Side-chain substitutions in a nanobody against an Asgard B12-binding domain

The target was a B12-binding domain-containing protein from the Asgard group: MLIGTVGGDVHDIGKSLVISLLQGQGYEILDLGSDVPPEEFLGKAKEFDPNIIGISGLMTMSISKMQETVNLLRTENVSSRIIVGGEILSKASCEMIGADDYAKDGWEGVKKINALIKNQRIGVD

The starting nanobody, numbered sequentially along its chain, was: QVQLQESGGGLVQPGGSLRLSCAASGDISNVLLMGWYRQAPGHQRELVAVKVLGYPIYYTESVKGRFTISRDNARKMVYLQMNSLKPEDTAVYYCNAVTEYYRGGRSFTNAYWGQGTQVTVSS

All structures and effects on binding described here were computed, not measured in a laboratory.

The first candidate carried V52L/V98Q. V52 in CDR2 had rested against target I13, and V98 in CDR3 against target S16. With these substitutions, predicted binding was greatly diminished. The complex could not be modelled reliably, perhaps because longer side chains crowded the target helix. The starting design remained the incumbent, the best so far.

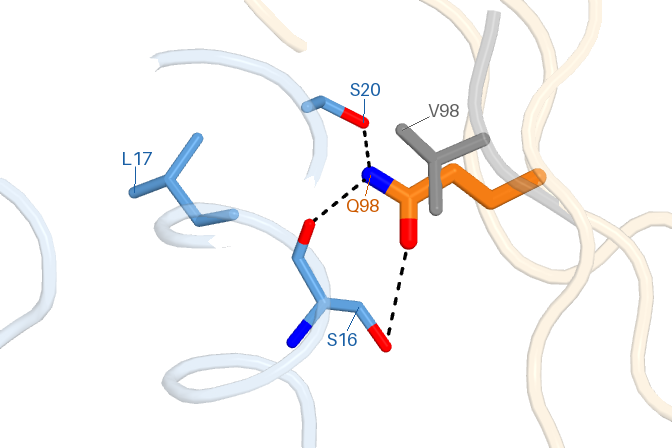
V98Q near target S16, L17 and S20, with the old side chain gray, the new one orange and target residues blue. In every panel, a dashed line is a polar contact in that particular model; the text goes by what most predictions agree on, which may be fewer bonds.

Next came Y58V/A111R. Y58 in CDR2 had lain against target W107, while A111 in CDR3 had grazed target S20 and Q23. So edited, the nanobody was expected to bind far less strongly. No dependable pose emerged. Losing an aromatic partner for tryptophan or forcing arginine into a small space could each have been responsible.

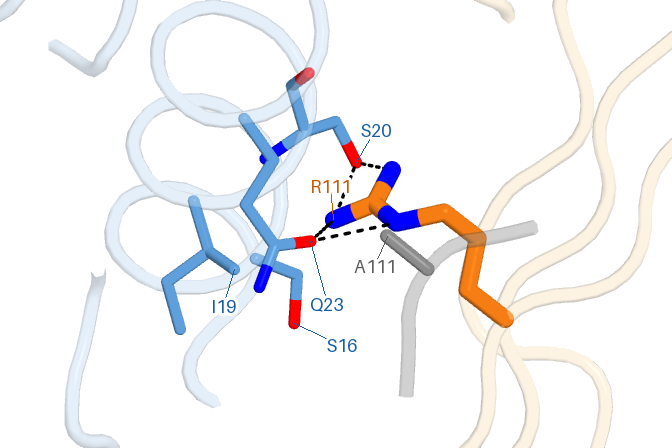
A111R beside target S16, I19, S20 and Q23.

L32T/R106F/F108L altered CDR1 and CDR3 together. Binder L32 had touched target H11, and F108 had covered target L32 and G33. R106 had formed a salt bridge with target E40 and a hydrogen bond to the backbone of target S34. The computed consequence was a large loss, with the binder's placement uncertain. Phenylalanine can supply neither of arginine's polar interactions, although the other substitutions may also have mattered.

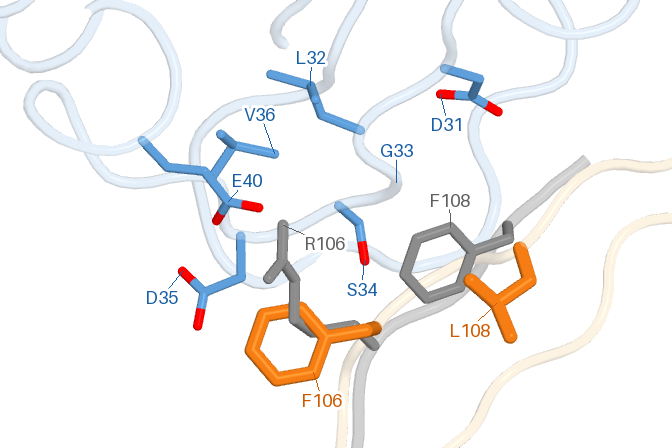
R106F/F108L near target D31 through V36 and E40.

F108I/A111K replaced the ring over target L32 and G33 and the methyl group near target S20 and Q23. In its presence, modelled binding fell sharply, and no trustworthy complex was obtained. Branched isoleucine may have fitted poorly against glycine, or lysine may have been too long for its site.

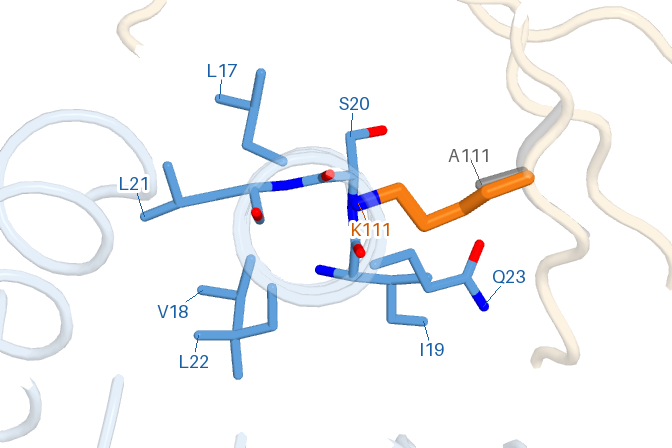
A111K laid onto the earlier design's pose, beside target L17 through Q23.

L33I/Y58H/A111V changed CDR1 residue L33, which had touched target L17, along with the tyrosine against target W107 and the alanine near target S20 and Q23. This candidate was predicted to bind more strongly and became the incumbent. I33 reached target S16 as well as L17, H58 stayed against W107, and V111 settled onto S20 and Q23. Framework Q44 gained a hydrogen bond to the backbone of target Q25, while V98 lost touch with target S16. A closer fit along the helix probably helped, though no single substitution could be credited.

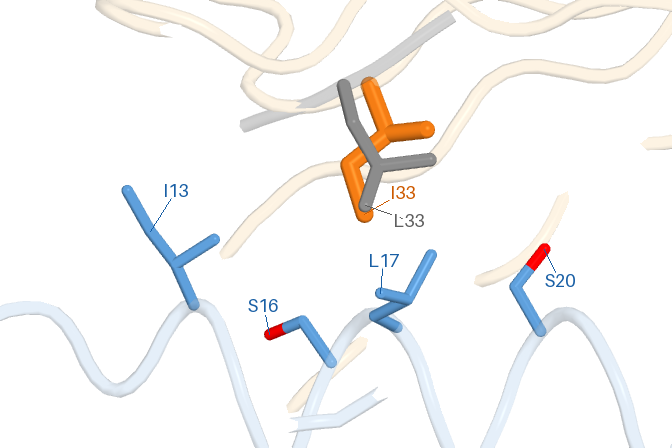
L33I among target I13, S16, L17 and S20.

N96R/S107A involved two polar CDR3 residues. N96 had hydrogen-bonded to target S20 in the starting model, and binder S107 to target S34 through both backbone and side chain. The predicted effect on complex formation was a large loss, leaving no credible pose. Alanine could still have made the backbone bonds, so arginine's bulk was a plausible, unproven cause.

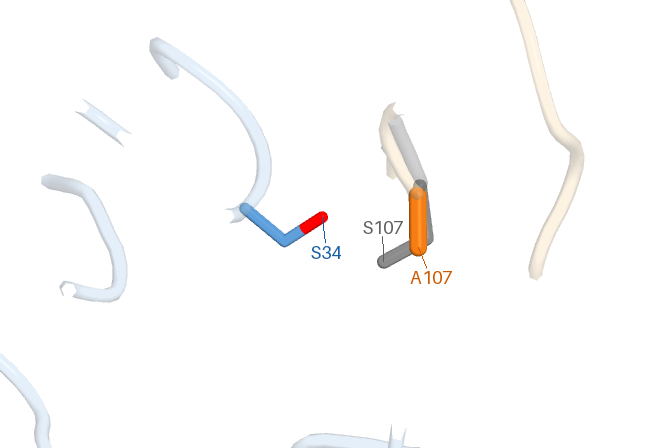
S107A next to target S34.

H58Y/F108Y/V111A restored two original residues, facing target W107 and target S20 and Q23, and added a hydroxyl to the ring over target L32 and G33. Computed binding was diminished. Y58 still met W107 and Y108 additionally reached target D31, but A111 held only S20. In the framework, R45 gained a backbone hydrogen bond to target Q25, whereas Q44 lost its bond there, Y37 its bond to target S20, and L47 its contact with target L21. The framework seemed to sit less well against the helix.

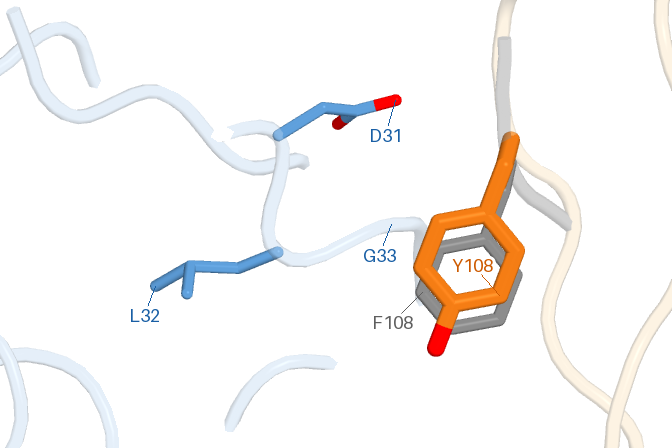
F108Y over target D31, L32 and G33.

In E100M/F108I, the CDR3 glutamate had leaned on and hydrogen-bonded to target H11, and the phenylalanine had covered target L32 and G33. The edited binder was expected to bind far more weakly, and its position was unresolved. Methionine lacks glutamate's hydrogen-bonding oxygens, but the effect could not be separated from that of removing the ring.

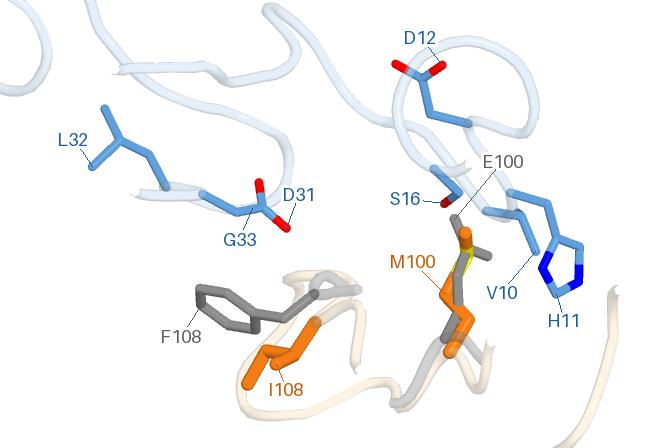
E100M/F108I near target V10, H11, D12, S16 and D31 through G33.

I33D/F108Y/V111N made three hydrophobic positions more polar. They had faced target S16 and L17, L32 and G33, and S20 and Q23, respectively. The modelled consequence was a large loss, with no reliable arrangement of the chains. Burying aspartate's charge against leucine would likely have been costly.

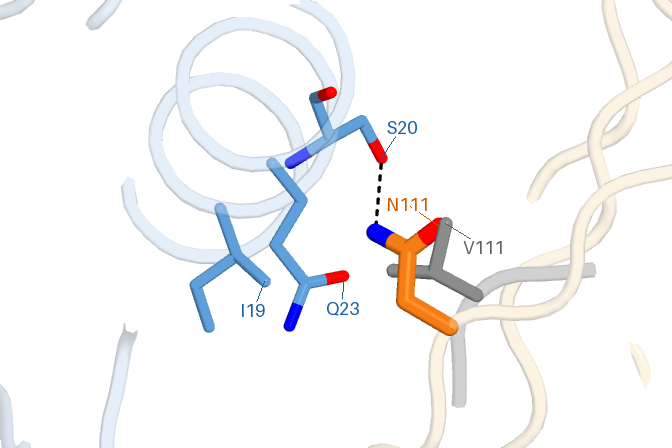
V111N beside target I19, S20 and Q23.

H58F/F108L exchanged the rings lying against target W107 and against target L32 and G33. In the presence of this pair, predicted binding declined. F58 kept the tryptophan contact, while L108 touched target D31 and G33 but no longer target L32. Binder L32 also parted from target H11. Leucine may have covered its patch less well than a flat ring.

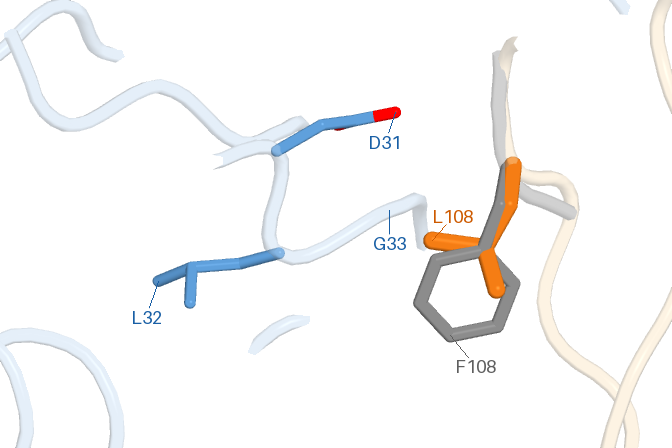
F108L over target D31, L32 and G33.

Y55Q/Y102R replaced a CDR2 tyrosine against target I13 and a CDR3 tyrosine against target D9. With this change the nanobody was predicted to bind more strongly, and it became the incumbent. Q55 hydrogen-bonded to target W107 and R102 formed a salt bridge with D9, although binder S107 lost its side-chain bond to target S34. Pairing a positive charge with aspartate offered a likely explanation, but glutamine may have shared the credit.

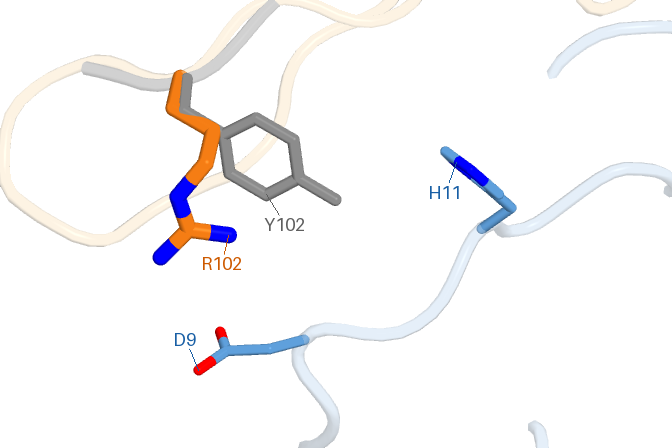
Y102R near target D9 and H11.

L53I/S107E/F108I altered a CDR2 leucine that had brushed target I13, the serine whose backbone bonded to target S34, and the ring over target L32 and G33. The computed result was a loss of binding strength. I53 met I13 more fully and E100 gained a hydrogen bond to target S16, but I108 only skimmed target D31 and G33. E107 kept the backbone bonds while bringing negative charge near target D9. Repulsion and poorer packing probably outweighed the gains.

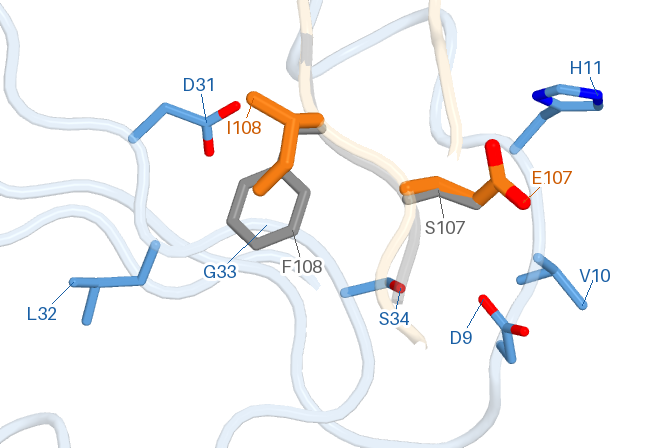
S107E/F108I near target D9 through H11 and D31 through S34.

S107T/V111P changed the same serine at target S34 and the valine against target S20 and Q23. Modelled binding was reduced. T107 retained the backbone bonds and added a hydrogen bond to target D9, and F108 reached target D31. P111 touched target I19 and S20 instead of Q23, and Q44 lost its bond to target Q25. Proline may have shifted the fit along the helix.

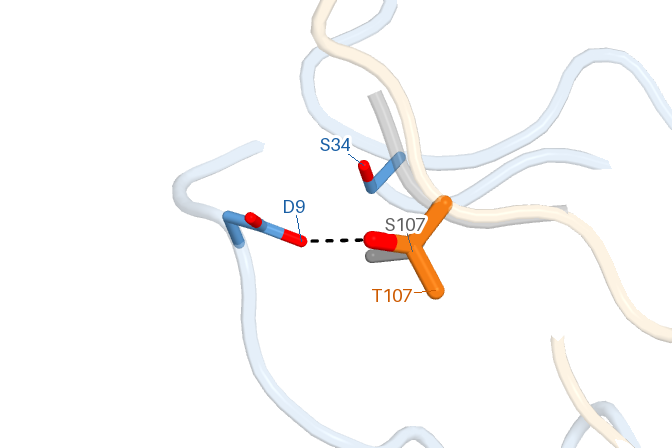
S107T with target D9 and S34.

Q55V/E100Q replaced the glutamine bonded to target W107 and the glutamate bonded to target H11 and the backbone of D12. This binder was expected to bind less strongly. V55 found no lasting partner, while Q100 kept both bonds and added one to target S16. Binder S107 gained contact with target V10, but binder L32 left target H11 and the salt bridge from R102 to target D9 disappeared. Those losses apparently mattered more than the new contacts.

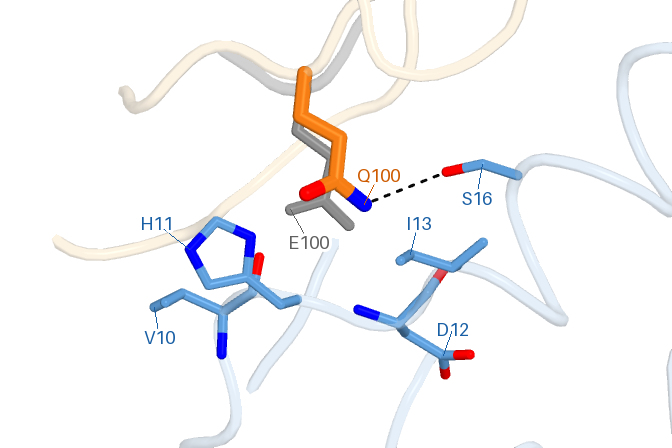
E100Q among target V10 through I13 and S16.

H58Y/V111A reverted the residues against target W107 and target S20 and Q23, this time leaving F108 intact. The predicted consequence was a loss. Y58 still met W107, but A111 made only glancing contact, and the Q44 bond to target Q25 vanished again. At least one of H58 and V111 therefore seemed useful, with valine's fuller packing the more visible reason.

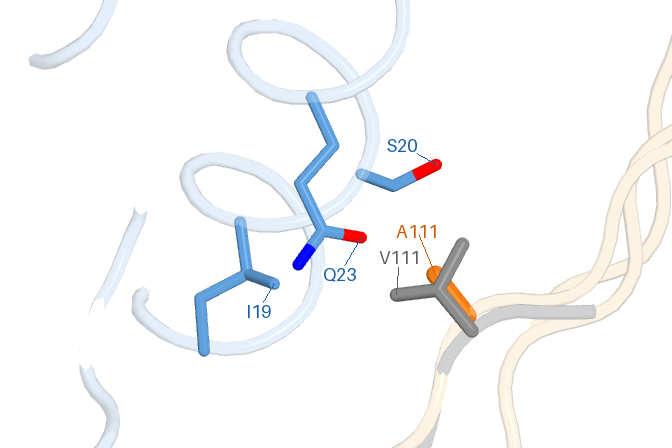
V111A beside target I19, S20 and Q23.

T99R/N110G changed two CDR3 residues that had made no persistent contact with the target. In their presence, predicted binding was enhanced, and this candidate became the incumbent. Neither new residue engaged the target, so contacts did not explain the gain. An effect on loop shape was possible.

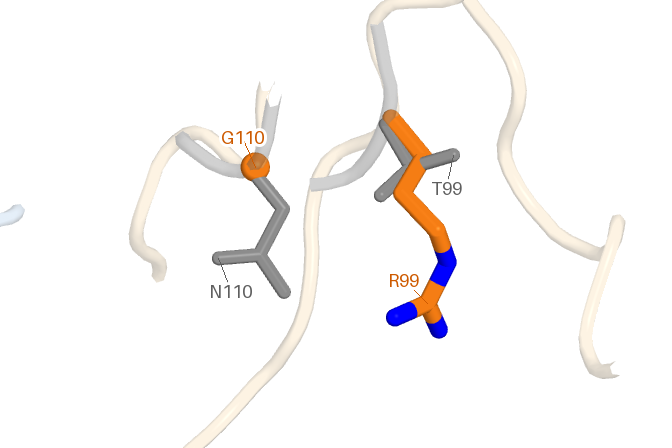
T99R/N110G, with no target residue close enough to be drawn.

That candidate was the best overall. It carried L33I/Y55Q/Y58H/T99R/Y102R/N110G/A111V, had a confidently modelled interface, and was predicted to bind far better than the start.

Its sequence was: QVQLQESGGGLVQPGGSLRLSCAASGDISNVLIMGWYRQAPGHQRELVAVKVLGQPIHYTESVKGRFTISRDNARKMVYLQMNSLKPEDTAVYYCNAVREYRRGGRSFTGVYWGQGTQVTVSS

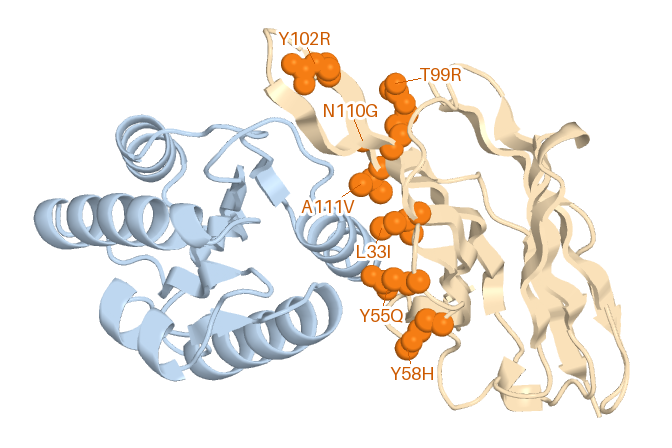
The whole final complex, with the target pale blue, the binder pale orange and side chains differing from the start as orange spheres.

Along the target helix from I13 to Q25, the predictions favored compact hydrophobic side chains, with binder I33 against S16 and L17 and binder V111 against S20 and Q23. Framework Y37, Q44, R45 and W113 covered the helix's far end, while L47, V50 and H58 gathered around target W107.

At the target's loops, they favored polar and charged partners: binder R102 for D9, R106 for E40, and E100 for H11 and the D12 backbone. Binder S107 and T109 made backbone hydrogen bonds to target S34 and D31, and between them F108 laid a flat ring over target L32 and G33.

Every candidate that replaced F108 or E100 fared worse, as did those with long charged residues at binder positions 96 or 111, or acidic residues at 33 or 107. The predictions argued for avoiding these changes, although each was tested only alongside other substitutions.